Mutating an antibody Fv against an archaeal PIN domain nuclease

The target was a PIN domain nuclease, or possibly one domain of it, from unclassified Candidatus Bathyarchaeota. The site was a largely helical surface with both hydrophobic and charged residues.

Target sequence: MKVIDSSALIKYVAKEENWETVETHIKEGCKTLELAIKETANALAKKTLKNEVTVELSKEIIAHLPKIVKIAPQTEQIPKALEIAAKHKITIYDALFIALAVNTSQQLLTSDEKQAGISEKYVTTILIL

Starting Fv: VH: EVQLVQSGAEVKKPGESLRISCKGSGYTFKNYYITWVRQMPGKGLEWMGRIDPANSKTNYSPSFQGHVTISADKSISTAYLQWSSLKASDTAMYYCARANHPNFSALDYWGQGTLVTVSS VL: DIQMTQSPSSLSASVGDRVTITCRASQSINNYLNWYQQKPGKAPKLLIYAADSLQSGVPSRFSGSGSGTDFTLTISSLQPEDFATYYCQQGYSSPYITFGQGTKVEIK

The two are predicted to dock like this:
């Protein structure tokens, strides 16, 4: 079981470069936060404005996500996330995924180099570019 | 309404070439993988391979690699299955089916099938 | 290579019976298991995806369960239109998928 953040989840959903590697990890088991679902929906909304995906397909994708990743409690991560965000001068939103991985003693899967650089100080981190 | 409509039945001789088609309608064709499935008479379902119509990337079952060619023309919402040289053992029903991302493995809509008969 | 084994290969049942079909994977496939129904001369139809999710338009008497290696399709009260062959299929080893050998449900 690994924690997956929004950047890696979006890479998978949008079939960005190396999305197949993210798929392998998802199929082995991943958990995330409700925030990642919302950020994925926002990324798909931007793609619909560019005519890269339809609203109908985007709704299908979003409905499927809870069947392929587990949604962990978000509020319980906030105290640790605040500590991480303050120390590394990042948003609470980014720190929440690191906090989840720390609090559950699990690896973090990310596609964001800055996120990986901070996360490596706390947990084993898998970076997929 | 999502539909996959396949070309009609074919009767062929060993060594002849054949291309059968699968036309999608009622959805954005390039956004979904097209999968080909063989069913030999009285037998179960066998996965042959798939294509991403957006970029023509294919993946083949090892059993069919080099024996068939899967292609697509997204401008006419059509996928193809092709043999350069048919064998009698190619006698079967052939289905196309689509899969949606991110669950490429679930085949949610199927064509009606194309019966291919290869006899000497 | 992931092998899918269905049990039984065939069964006979009466209208109104509860029917259970099992599918076993040679390794863990998490919840990446789909079920299909095929009537004679017809294309397969997706019933269940992700082990337990009912496809749109499929009657609620169909249900799926299981995870890992052992999966079950249940028909709570068999109807005349349910006499068909049922296939399980794994989607774990993408791009490769594997079907089970099928289970034929016949009129008793």
């Amino acid at each position: 079981m690994k924690v997956i953040d929004s950047s890696a989840l979006i890479k998978y959903v949008a079939k960005e470069e190396n999305w197949e590697t993210v798929e392998t990890h998802i199929k082995e088991g991943c958990k995330t936060l409700e925030l990642a679902i919302k950020e994925t929906a926002n990324a798909l909304a931007k793609k619909t404005l560019k005519n890269e995906v339809t609203v109908e397909l985007s709704k299908e994708i979003i409905a499927h996500l809870p069947k392929i990743v587990k949604i962990a409690p978000q509020t319980e991560q906030i105290p640790k996330a605040l500590e991480i965000a303050a120390k590394h001068k990042i948003t609470i939103y980014d720190a929440l995924f690191i906090a989840l991985a720390v609090n559950t003693s699990q690896q973090l899967l990310t596609s964001d180099e800055k996120q990986a650089g901070i996360s490596e100080k706390y947990v084993t981190t898998i970076l997929i570019l | 309404e999502v539909q996959l409509v396949q070309s009609g039945a074919e009767v062929k001789k060993p060594g002849e070439s054949l291309r059968i088609s699968c036309k999608g309608s009622g959805y954005t064709f390039k956004n979904y993988y097209i999968t080909w499935v063989r069913q030999m008479p009285g037998k179960g379902l066998e996965w042959m391979g798939r294509i991403d119509p957006a970029n023509s990337k294919t993946n083949y079952s090892p059993s069919f690699q080099g024996h068939v060619t899967i292609s697509a023309d997204k401008s006419i919402s059509t996928a193809y299955l092709q043999w350069s040289s048919l064998k009698a053992s190619d006698t079967a029903m052939y289905y196309c089916a689509r899969a949606n991302h991110p669950n490429f493995s679930a085949l949610d809509y199927w064509g009606q099938g194309t019966l291919v008969t290869v006899s000497s | 290579d992931i092998q899918m084994t269905q049990s039984p290969s065939s069964l006979s049942a009466s209208v109104g019976d509860r029917v259970t079909i099992t599918c076993r994977a040679s390794q863990s496939i998490n919840n990446y298991l789909n079920w299909y129904q095929q009537k004679p001369g017809k294309a397969p139809k997706l019933l269940i995806y992700a082990a337990d999710s009912l496809q749109s338009g499929v009657p609620s008497r169909f249900s799926g369960s299981g995870s890992g290696t052992d999966f079950t399709l249940t028909i709570s009260s068999l109807q005349p239109e349910d006499f068909a062959t049922y296939y399980c299929q794994q989607g774990y080893s993408s791009p490769y998928i594997t079907f089970g050998q099928g289970t034929k449900v016949e009129i008793k």

All structures and binding changes here were computed predictions, not experimental observations. Residues are numbered sequentially along each chain, not by an antibody scheme. Each design was made from and compared with the reference, the best design up to that point, beginning with the starting Fv.

Light S53K, in CDR-L2, was predicted to diminish binding sharply. The serine had hydrogen-bonded to target K67. The lysine still lay against K67 but made no such bond, and light N31 lost its bond to the K67 backbone. Bringing two positive charges together probably added to the cost.

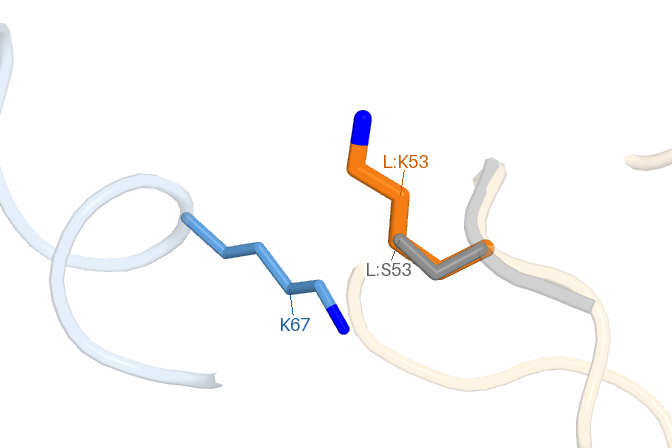
Light S53K beside target K67, with the old side chain gray, the new one orange and target residues blue. Throughout, dashed lines are the polar contacts of just the one model drawn; the text follows the consensus of the predictions, so the two can differ.

Heavy Y33R, in CDR-H1, was far inferior by the score. The tyrosine had only grazed target K15 and W19, whereas the arginine put a positive charge near K15, suggesting repulsion. The salt bridge from heavy K57 to target E20 also disappeared.

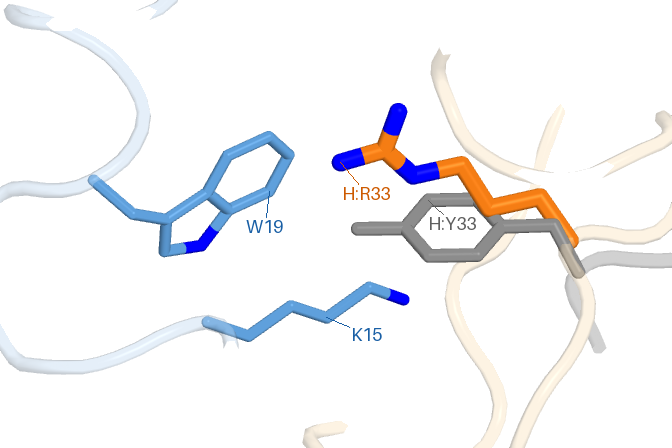
Heavy Y33R with target K15 and W19.

In CDR-L3, light S94R was predicted to be very harmful. The serine had made faint contact with target E23 and K27. The arginine could not be placed reliably, so the cause remained unclear.

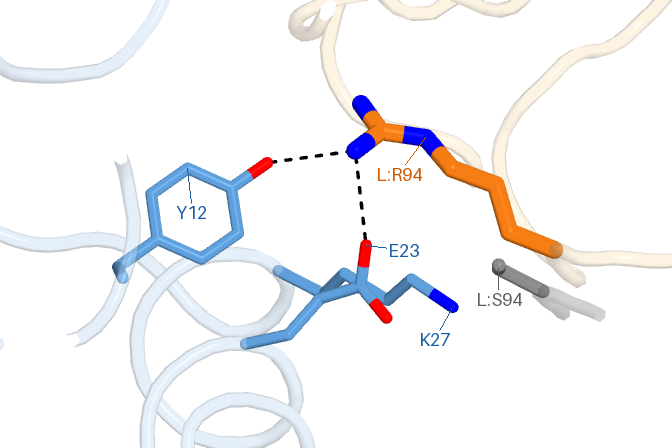
Light S94R with target Y12, E23 and K27.

Together, heavy P102L and N103K in CDR-H3 were predicted to boost binding. The leucine kept the proline's contacts with target I61 and I68 and exchanged Y12 for V13. The lysine stayed against target H64 and added a salt bridge to E60, although the bridges from heavy D52 and K57 to target K15 and E20 were lost. Either hydrophobic fit or the new charge pair could have been responsible. This design became the reference.

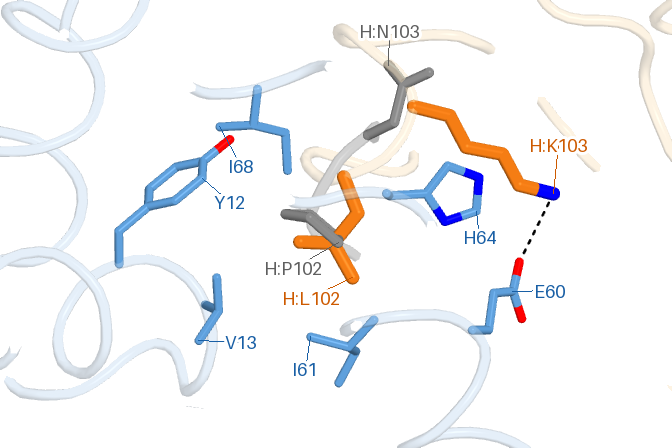
Heavy P102L and N103K with target Y12, V13, E60, I61, H64 and I68.

Pairing heavy F104G in CDR-H3 with light Y32W in CDR-L1 gave a design far inferior by the score. The phenylalanine had rested on target K67 and I68, while the glycine held no lasting contact. The tryptophan lay on target K27 as the tyrosine had. The missing phenyl ring was the likelier cause, though the mutations were not separated.

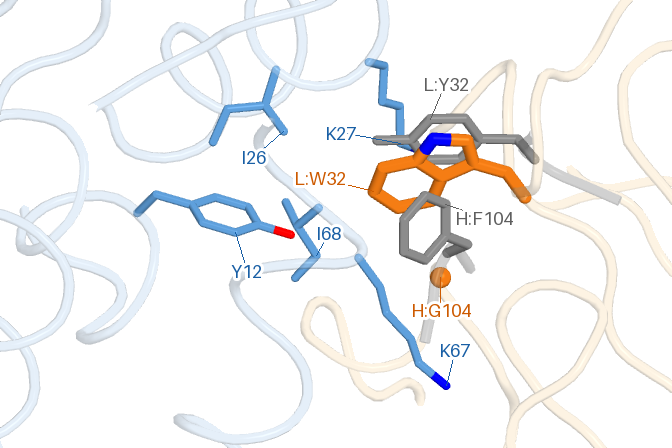
Light Y32W and heavy F104G with target Y12, I26, K27, K67 and I68.

Light Y49L, in the framework, and light S53A were jointly predicted to be harmless, with no clear gain. Hydrogen bonds to target H64 and K67 were lost, but the leucine still touched H64 and the alanine settled against K67. Heavy D52 regained its salt bridge to target K15, perhaps compensating. Neither mutation was kept.

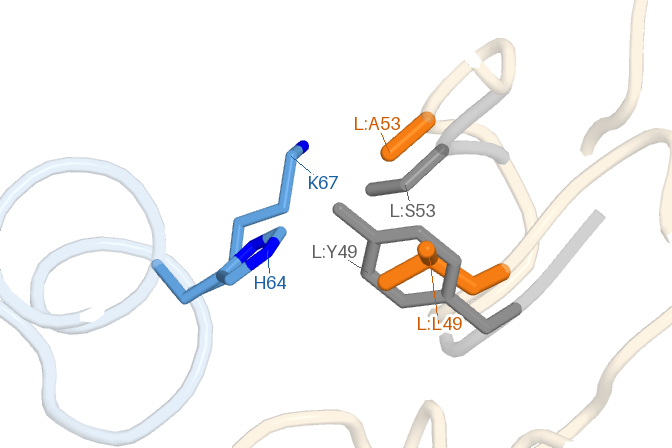
Light Y49L and S53A with target H64 and K67.

Light Y92N, in CDR-L3, was predicted to diminish binding. The tyrosine had lain against target K27, which the asparagine scarcely reached. A broad ring can cover the hydrocarbon stem of a lysine, and a short amide probably could not replace it.

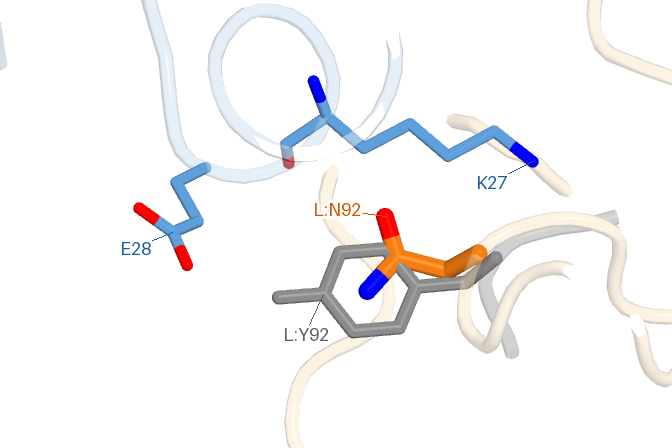
Light Y92N with target K27 and E28.

With heavy N100F in CDR-H3, the design was superior by the score. The asparagine had made no stable contact, whereas the phenylalanine reached target L57 and I61, plausibly burying more hydrophobic surface. Elsewhere, heavy Y33 and D52 gained polar contacts with target K15, while light Y49 and D52 lost theirs with target H64 and K67. The mutation joined the reference.

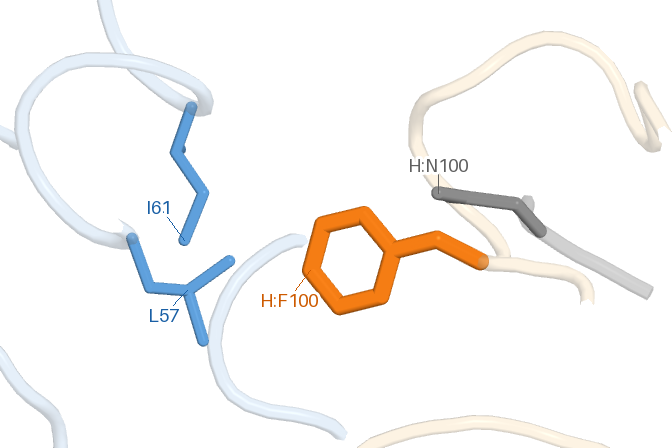
Heavy N100F with target L57 and I61.

Heavy F104I was predicted to be strongly harmful. The isoleucine only brushed target I68, where the ring had covered both K67 and I68, and heavy L102 also lost contact with target I68. Hydrophobicity alone was apparently insufficient without the ring's reach and flat shape.

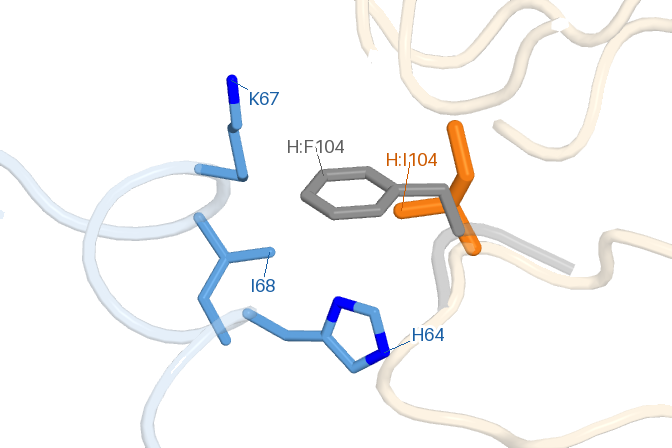
Heavy F104I with target H64, K67 and I68.

The combination of heavy L102K and light Y92R was predicted to diminish binding greatly. The leucine had sat among target Y12, V13, I61 and I68, and the tyrosine against target K27. Neither new side chain had a dependable modelled position. Placing one charge in a hydrophobic patch and another beside a lysine offered a plausible but unconfirmed explanation.

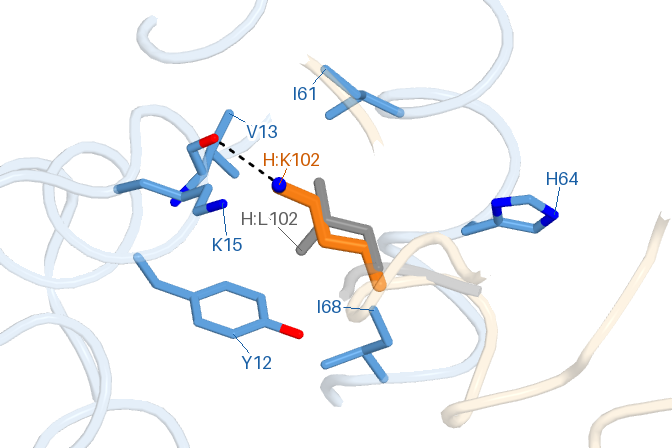
Heavy L102K with target Y12, V13, K15, I61, H64 and I68.

Heavy N31D in CDR-H1, together with light Y32W, was predicted to be helpful. The aspartate stayed on target L57, and the larger tryptophan ring spanned target E23 as well as K27. Heavy F100 extended onto target E60 and H64, although heavy K103 lost its salt bridge to E60. Broader packing may have explained the gain, but neither mutation could be credited alone. Both entered the reference, and the result pointed further to heavy F104G as the problem in the earlier tryptophan design.

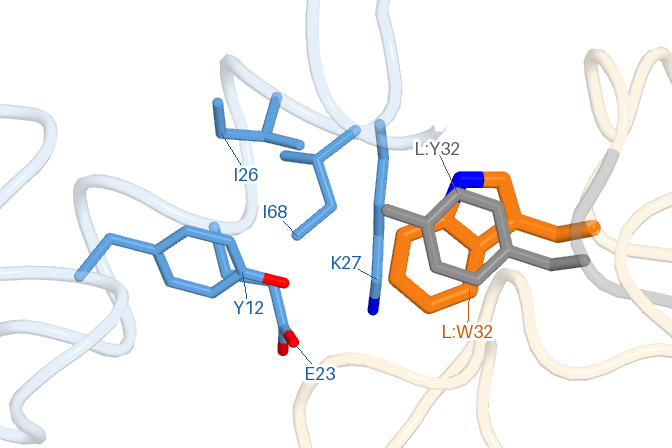
Light Y32W with target Y12, E23, I26, K27 and I68.

A design carrying heavy D31W and K103T was inferior by the score. The tryptophan added target A14, K15 and V53 to the existing L57 contact, and the threonine remained against target H64. These contacts did not explain the decline, but showed that touching more of the target need not improve a prediction.

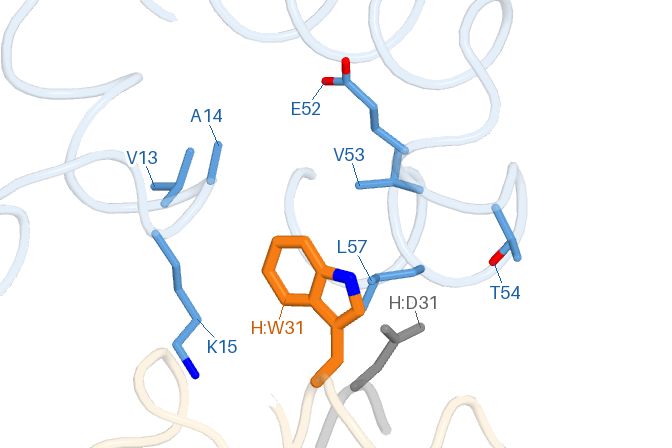
Heavy D31W with target residues including A14, K15, V53 and L57.

Heavy F104L was predicted to be harmful. In this reference the phenylalanine leaned on target K67, and the leucine found no persistent partner. As with isoleucine, an aliphatic side chain seemed a poor substitute for the ring.

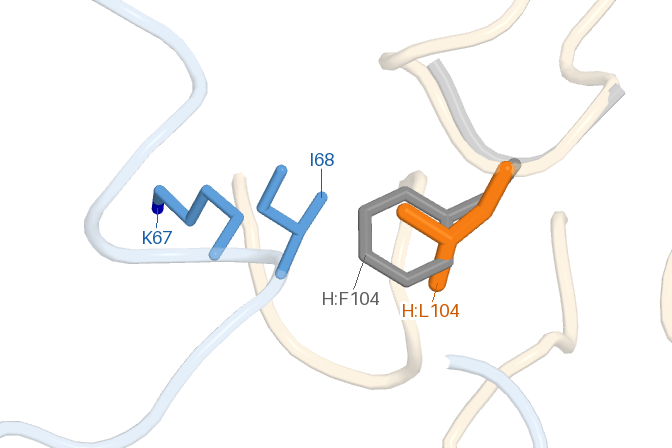
Heavy F104L with target K67 and I68.

Heavy Y32V, in CDR-H1, and heavy L102G were together predicted to diminish binding severely. The valine gave up the tyrosine's hydrogen bond and packing with target E60. The glycine only skimmed target Y12, H64 and I68, and no longer met V13 or I61. Either loss could have mattered.

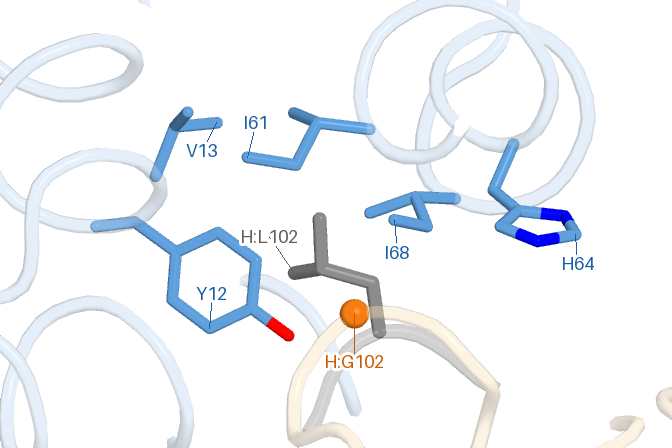
Heavy L102G with target Y12, V13, I61, H64 and I68.

Heavy D31V with heavy F100G was inferior by the score. The valine hardly reached target L57, and the glycine kept none of the ring's contacts with target L57, E60, I61 and H64. Uncovering that helix face was a likely cause, consistent with the earlier gain from heavy N100F, though the valine may have contributed.

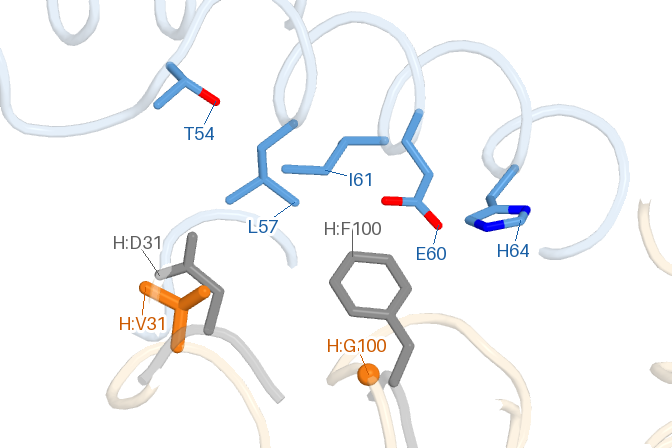
Heavy F100G and D31V with target T54, L57, E60, I61 and H64.

The best design overall carried heavy N31D, N100F, P102L and N103K, plus light Y32W. It was far superior to the starting Fv by the score, and its interface was predicted with confidence.

Final Fv: VH: EVQLVQSGAEVKKPGESLRISCKGSGYTFKDYYITWVRQMPGKGLEWMGRIDPANSKTNYSPSFQGHVTISADKSISTAYLQWSSLKASDTAMYYCARAFHLKFSALDYWGQGTLVTVSS VL: DIQMTQSPSSLSASVGDRVTITCRASQSINNWLNWYQQKPGKAPKLLIYAADSLQSGVPSRFSGSGSGTDFTLTISSLQPEDFATYYCQQGYSSPYITFGQGTKVEIK

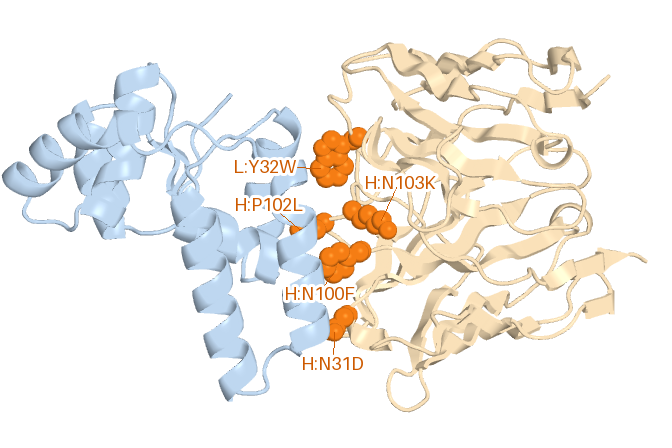
The final complex, with the target pale blue, the binder pale orange and side chains that differ from the start as orange spheres.

Against this target, the predictions favored a hydrophobic CDR-H3 core: an aromatic ring at heavy 100 over target L57 and I61, leucine at heavy 102 among target Y12, V13, I61 and I68, and phenylalanine at heavy 104 against target K67. They also favored aromatic side chains at light 32 and 92 around target K27. The best model kept a polar rim, with heavy Y32 bonded to target E60, heavy Y33 and D52 to target K15, heavy K57 to target E20, heavy H101 to the backbone of target Y12 and V13, and light S94 to target E23 and K27. Light 49 and 53 tolerated a pair of smaller nonpolar residues. The predictions argued against shrinking the core side chains, replacing the heavy 104 ring with an aliphatic group, and adding positive charge in the hydrophobic patch or near target K15, K27 and K67.